# Redesigning a nanobody against a Xanthomonas DUF4189 protein

The surface this nanobody covers is a patch of beta strands bordered by helices and loops, with a mix of nonpolar, polar and charged side chains. It belongs to a DUF4189 domain-containing protein from Xanthomonas campestris.

Target sequence: MGNIQCIPDEPVAGSSESEPTKPLPDGEWIKTWGAIARASDNSVGATSGKPTKKDAEEEALRQCSTGGGINCKVELAYQNQCVSLANSIGGSGSGGIATGGSVREAEERALSKCSGGNKSGCEIVYSKCSLPEFNKF

Starting nanobody: QVQLVESGGALVQPGGSLRLSCAASGFTFEPFAMRWYRQAPGKEREWVAGMAVSSGRTSYEDSVKGRFTISRDDARNTVYLQMNSLKPEDTAVYYCNVFSAGNYWGQGTQVTVSS

The two are predicted to dock like this:
Amino acid sequence: MGNIQCIPDEPVAGSSESEPTKPLPDGEWIKTWGAIARASDNSVGATSGKPTKKDAEEEALRQCSTGGGINCKVELAYQNQCVSLANSIGGSGSGGIATGGSVREAEERALSKCSGGNKSGCEIVYSKCSLPEFNKF
Amino acid sequence: QVQLVESGGALVQPGGSLRLSCAASGFTFEPFAMRWYRQAPGKEREWVAGMAVSSGRTSYEDSVKGRFTISRDDARNTVYLQMNSLKPEDTAVYYCNVFSAGNYWGQGTQVTVSS
Repeated sequence: MGNIQCIPDEPVAGSSESEPTKPLPDGEWIKTWGAIARASDNSVGATSGKPTKKDAEEEALRQCSTGGGINCKVELAYQNQCVSLANSIGGSGSGGIATGGSVREAEERALSKCSGGNKSGCEIVYSKCSLPEFNKF
Repeated sequence: QVQLVESGGALVQPGGSLRLSCAASGFTFEPFAMRWYRQAPGKEREWVAGMAVSSGRTSYEDSVKGRFTISRDDARNTVYLQMNSLKPEDTAVYYCNVFSAGNYWGQGTQVTVSS
């Protein structure tokens, strides 16, 4: 009354099916941070995809000051969303910074916030997302 | 050091076309935006077109929409302005601008649209 039970290893042949396998950890989701820093002269530093809020803030400040920015301060740190920065065309108004669940949402909101009141009077200069990343073991 | 070099400006008849180039080098960080401005005689410099580097989003001044196209060659860090259906009011010095933590400007290239 002995049965030999073999589970064949099947190559994929004309159909795209995988055999059930034992669940194994093959990675983890890691949340990432972005930040924007701005100087009094409107120089900007920006980063995304950083492992901690502090890493993102420090890198944004470093970019802002390395580019010659004076009195760089973190304007925004963000996680699990997208950011966009709009500048006023012609230079007379302040820009807009906004977040959203997508680049499109963030850009629309940033343009709405941009001074000068008219979306055609503003330009998008930066858009990025800091979303969770799958990190394989 | 940062350098921006424009080229492609010329004298052209109305309805003609030109392609401007701006070669960018010497940046510590990838630029945020690349832009074209122009300055006609006796006027303030005005924004013409821009591109956000991170997303590729483009935008244009109303008077050039449908006639001008900004584009970028990532491999050569070069931005272009394709100008079609040129009009006498497009006559100006065209400047390349790069926004990368600050603003950087080229020397300009002259475009003259005249019969």

All structures and outcomes here are computed by a model, not measured. A script chooses the substitutions, and each trial is built on and compared with the best design so far. Numbering runs sequentially along each chain and follows no antibody scheme. Residues belong to the nanobody unless marked as the target's, and CDR1, CDR2 and CDR3 are its binding loops.

## Trial 1: A52N and S54V

In CDR2, A52 rests against target I124 and V125, while S54 hydrogen-bonds to the backbone of target S127. What happens with asparagine at 52 and valine at 54?

Result: The pair is predicted to be harmful, and the model cannot place the variant reliably. Either a polar group beside nonpolar residues or the missing serine hydroxyl could be responsible.

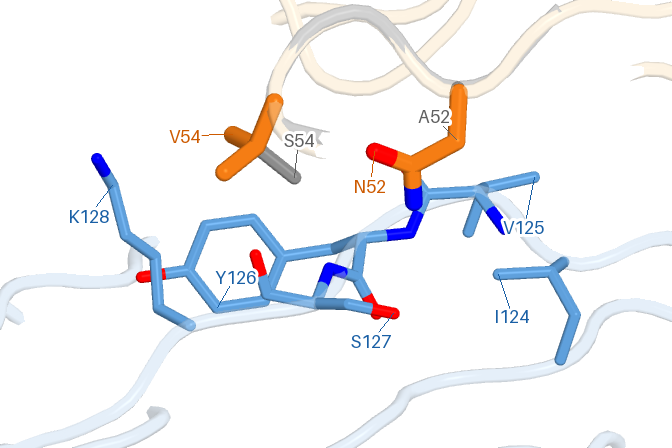
A52N and S54V overlaid on the earlier pose near target I124, V125 and S127, with old side chains gray, new ones orange and target residues blue. Throughout, dashed lines are the polar contacts of just the one model drawn; the description keeps to bonds found in a majority of the models.

## Trial 2: F29T

F29 in CDR1 lies along a target helix, touching its R62, Q63 and T66. Can threonine stand in?

Result: The variant is expected to be a weaker binder, with an uncertain pose. Threonine is probably too short to cover the helix as the ring does.

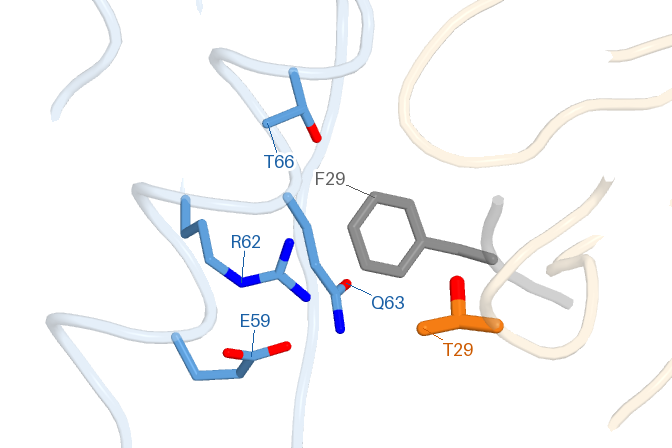
F29T beside target R62, Q63 and T66.

## Trial 3: A52N

What does asparagine do on its own at A52, against target I124 and V125?

Result: A52N is predicted to be harmful by itself. No dependable pose emerges, but a larger, polar amide plausibly fits poorly against these hydrophobic strand residues.

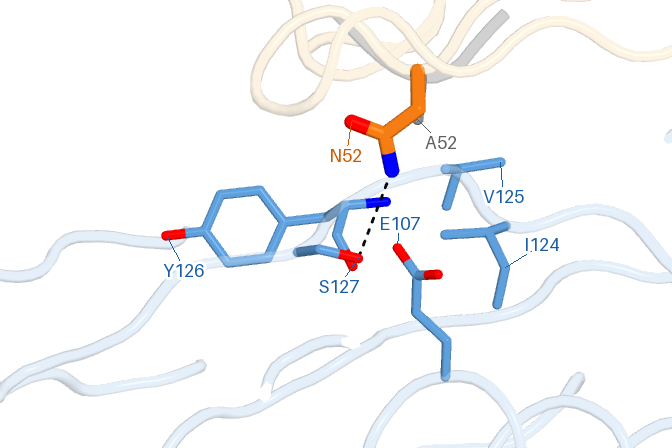
A52N near target I124, V125 and Y126.

## Trial 4: S59N and A101Y

S59 in CDR2 only grazes target E123, while the backbone of A101 in CDR3 hydrogen-bonds to target S43 and V44. How do asparagine at 59 and tyrosine at 101 fare?

Result: This design is expected to be a weaker binder, and its placement is unresolved. Tyrosine may crowd a close backbone contact, though S59N could also contribute.

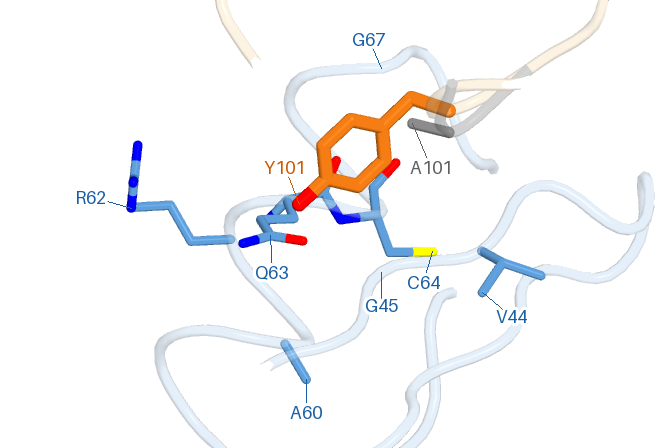
A101Y overlaid on the earlier pose near target V44, Q63 and C64.

## Trial 5: F29L and A33P

Within CDR1, F29 covers target R62, Q63 and T66, and A33 touches target V125. What if they become leucine and proline?

Result: Together they are predicted to be harmful, leaving no trustworthy pose. Leucine offers less surface and proline restricts the backbone, so either might unsettle the loop.

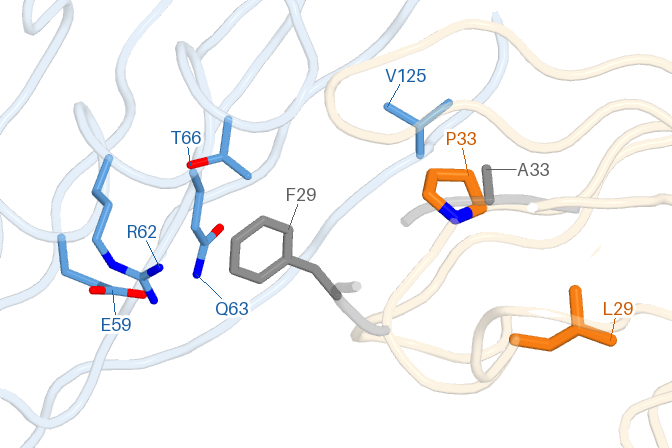
F29L and A33P overlaid on the earlier pose near target R62, Q63, T66 and V125.

## Trial 6: S54Q and A101H

S54 bonds to the backbone of target S127, and A101 uses its own backbone to hold target S43 and V44. What do glutamine and histidine do in their places?

Result: The variant is expected to be a weaker binder. Its contacts cannot be read with confidence. Bulk at 101 is again a suspect, but the two effects are not separated.

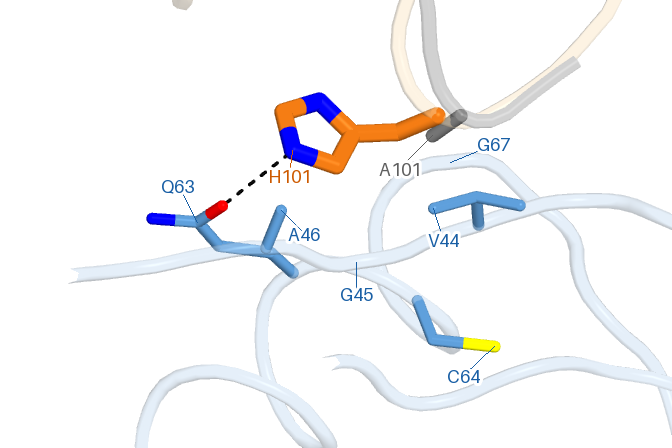
A101H near target V44, Q63 and C64.

## Trial 7: S55A and Y104D

S55 in CDR2 brushes target E107 and S127, and Y104 in CDR3 just reaches target G67. What follows from alanine at 55 and aspartate at 104?

Result: The combination is predicted to be harmful, with no settled pose. Such faint original contacts do not explain the loss.

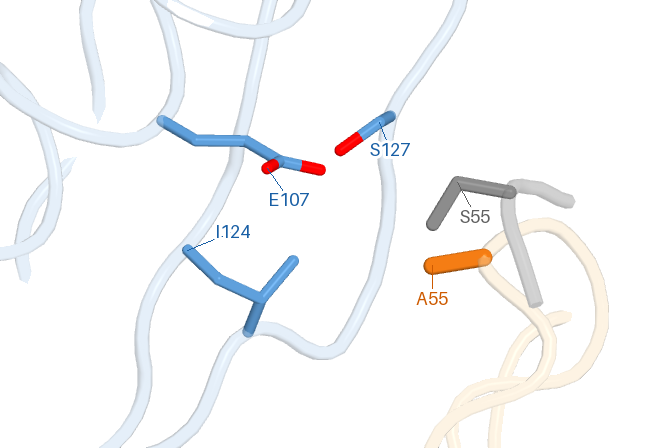
S55A near target E107 and S127.

## Trial 8: R57H

R57 in CDR2 forms a salt bridge with target E107 and leans on target I124. How does histidine compare?

Result: The variant is expected to be a much stronger binder, and R57H is carried forward. H57 lies against both target residues, S55 gains a hydrogen bond to target E107, and S59 settles against target E123. The compact ring may let the whole loop sit closer, outweighing the lost salt bridge.

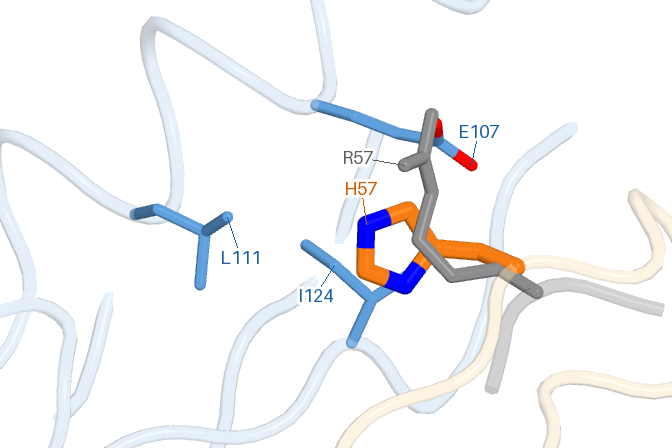
R57H near target E107, L111 and I124.

## Trial 9: S100G

S100 in CDR3 has no consistent contact with the target. Does removing its side chain matter?

Result: S100G is predicted to be helpful and is kept. Backbone hydrogen bonds form from G100 to target V44 and from A101 to target G67. F32 picks up target L85 and S54 meets target Y126, although F29 leaves target R62 and Q63. Glycine's flexibility probably helps CDR3 pair with the target strand.

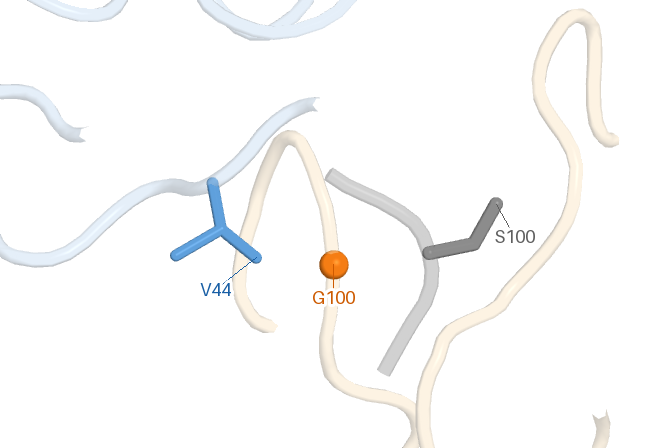
S100G beside target V44.

## Trial 10: A101S

A101 now shares a backbone hydrogen bond with target G67. What does adding a hydroxyl do?

Result: The serine variant is expected to be a weaker binder. S101 keeps that bond and adds one to the backbone of target Q63, but F32 loses target L85. In this setting, the new bond may not repay the lost packing and the cost of taking a hydroxyl out of water.

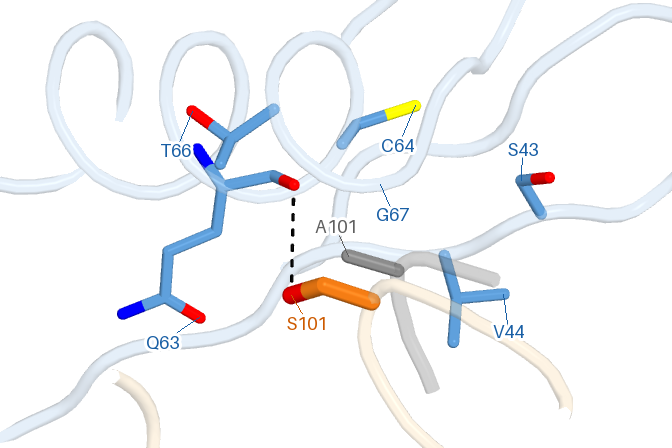
A101S near target Q63, C64 and G67.

## Trial 11: R35Y

R35 in CDR1 makes a salt bridge with target E123. Can tyrosine take over?

Result: R35Y is predicted to be very harmful. Y35 hydrogen-bonds to target N87 and E123, but the nanobody shifts. F99 and Y104 gain packing with target L85 and G67, while W47, A52 and S54 lose it with target E123, I124 and Y126, respectively. The charge pair likely anchors the pose in a way a neutral ring cannot.

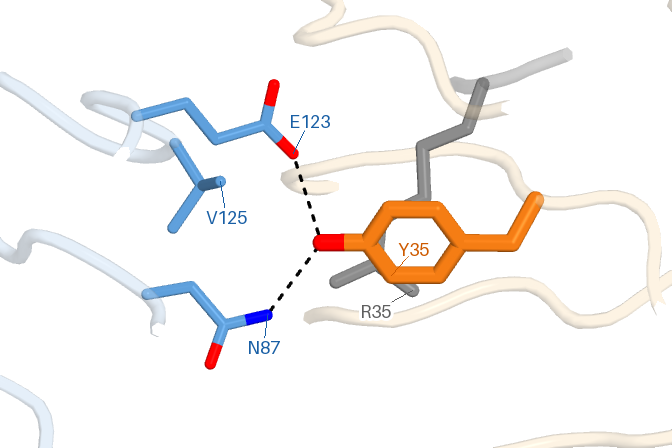
R35Y near target N87, E123 and V125.

## Trial 12: F32D

F32 in CDR1 spreads over target V44, G45, A46, L85 and Y126. How does aspartate fare here?

Result: This design is expected to be a far weaker binder, and the model finds no convincing placement. Burying a negative charge against this largely nonpolar patch is the likely problem.

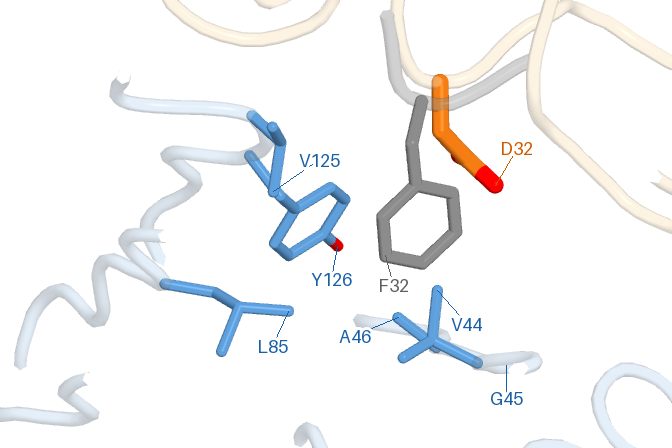
F32D overlaid on the earlier pose near target V44, L85 and Y126.

## Trial 13: S54N and S55A

S54 touches target Y126 and bonds to the backbone of target S127, while S55 hydrogen-bonds to target E107. What if they become asparagine and alanine?

Result: The pair is predicted to be very harmful. N54 preserves the old contacts, but A55 cannot make serine's bond. H57 gains a hydrogen bond to target E107 and leaves target I124, while W47 and S59 lose packing with target E123. The missing hydroxyl at 55 is a plausible cause, though S55A is not tested alone.

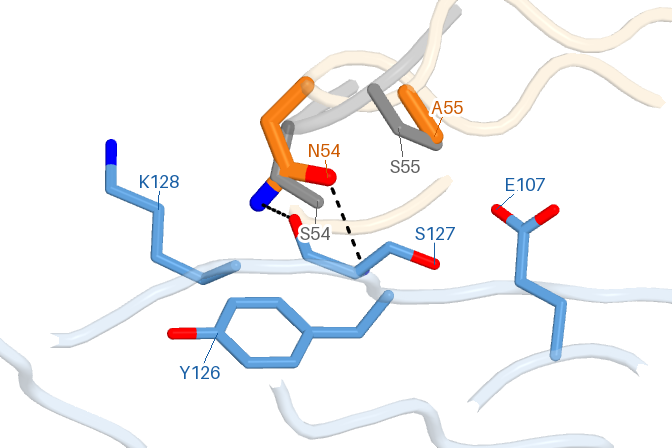
S54N and S55A near target E107, Y126 and S127.

## Trial 14: F32L and S55N

F32 covers the patch around target V44, L85 and Y126, and S55 bonds to target E107. How do leucine at 32 and asparagine at 55 compare?

Result: The variant is expected to be a stronger binder, and both substitutions stay. L32 touches only target V44 and Y126, and N55 retains the bond to target E107. F99 now reaches target N87, and A101 meets target C64. Each position keeps its chemical character while CDR3 seems to seat better, but neither substitution can claim the credit alone.

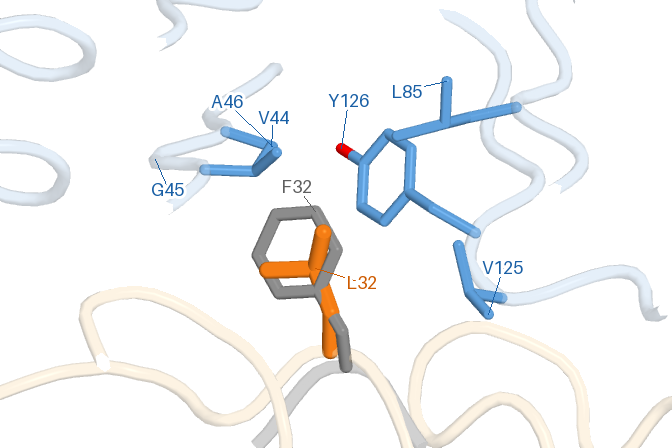
F32L near target V44, L85 and Y126.

## Trial 15: A101S and G102S

A101 has backbone bonds with target V44 and G67 and touches target C64, while G102 skims target S43. What does serine at both positions do?

Result: The pair is predicted to be harmless but brings no clear gain, so it is not kept. S101 bonds to the backbone of target Q63 and keeps target V44 and C64, while S102 takes over contact with target G67. The rearranged bonds may roughly balance.

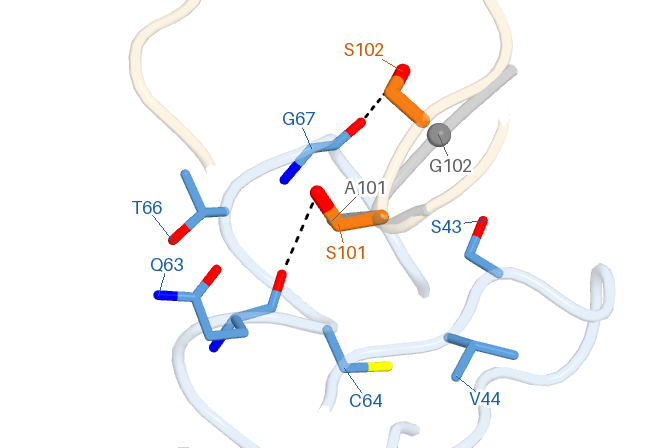
A101S and G102S near target V44, Q63 and G67.

## Trial 16: F29W and A101S

F29 now touches only target T66, and A101 sits among target V44, C64 and G67. What happens when tryptophan at 29 accompanies serine at 101?

Result: The combination is predicted to be helpful and joins the best design so far. W29 spans target T66 and G67, and S101 hydrogen-bonds to the backbone of target Q63, C64, G67 and G68. G102 and Y104 gain bonds to target S43 and G67, respectively.

Since A101S alone is predicted to be harmful in an earlier design, its value probably depends on its surroundings. The larger ring may help position the serine where the target helix ends, a place where backbone groups often lack partners.

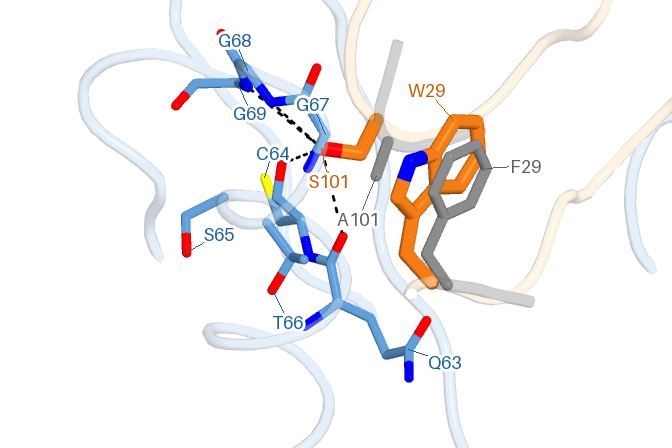
F29W and A101S beside target Q63 through G69.

## Trial 17: E30Q and S54Q

E30 in CDR1 rests on target Q63 and bonds to it through its own backbone. S54 contacts target Y126 and the backbone of target S127. What does glutamine do at both sites?

Result: The variant is expected to bind about as well and is set aside. Q30 keeps only the backbone bond, and Q54 only the packing with target Y126. The lost contacts appear to matter little here.

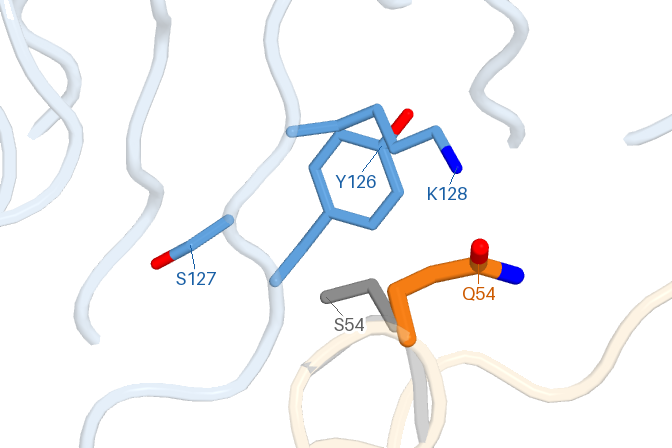
S54Q near target Y126, S127 and K128.

## Trial 18: Y104R

Y104 hydrogen-bonds to the backbone of target G67. How does arginine behave there?

Result: Y104R is predicted to be harmless, without a clear benefit, so tyrosine stays. R104 makes the same bond, and R35 adds packing with target E123. Either side chain can apparently supply the donor.

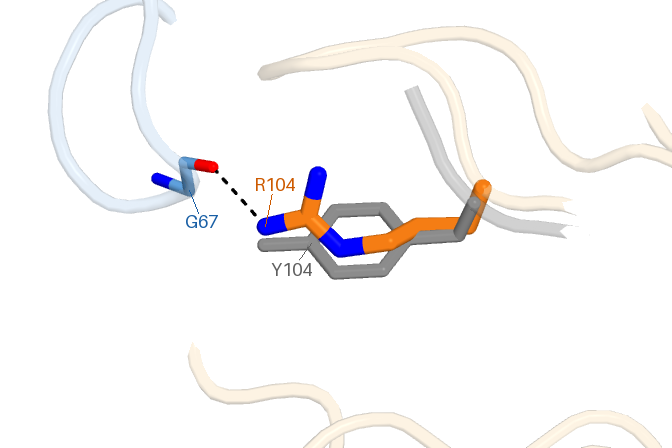
Y104R beside target G67.

## The design with F29W, F32L, S55N, R57H, S100G and A101S

The overall best design comes from trial 16. It is expected to be a much stronger binder than the starting nanobody, and its interface is modelled with confidence.

Final sequence: QVQLVESGGALVQPGGSLRLSCAASGFTWEPLAMRWYRQAPGKEREWVAGMAVSNGHTSYEDSVKGRFTISRDDARNTVYLQMNSLKPEDTAVYYCNVFGSGNYWGQGTQVTVSS

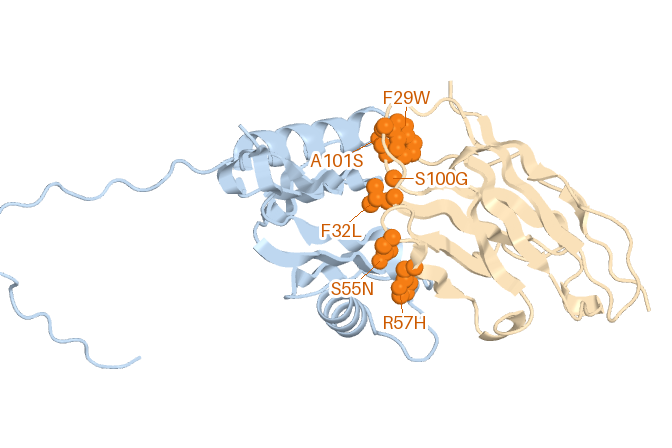
The final complex, with the target pale blue, the nanobody pale orange and side chains that differ from the start as orange spheres.

## What this target wants from a binder

The predictions favor nonpolar side chains over the target's strands. L32, A33, A52 and F99 together cover target V44, I124, V125 and Y126, while framework W47 meets target I89 and E123. Over the helix at target T66, they favor an aromatic ring at 29.

The target's glutamates appear to want different partners. Target E123 is best served by the R35 salt bridge, whereas target E107 suits a compact histidine at 57 alongside a hydrogen-bond donor at 55. In CDR3, the predictions favor small residues that engage the target's backbone: glycine at 100, and alanine at 101 or serine when accompanied by W29.

They argue against aspartate at 32, asparagine at 52, threonine at 29 and tyrosine at 35. Rings at 101, proline at 33 and alanine at 55 also look risky, though that evidence comes only from paired substitutions. Throughout, a new hydrogen bond seems worth most when the surrounding packing survives.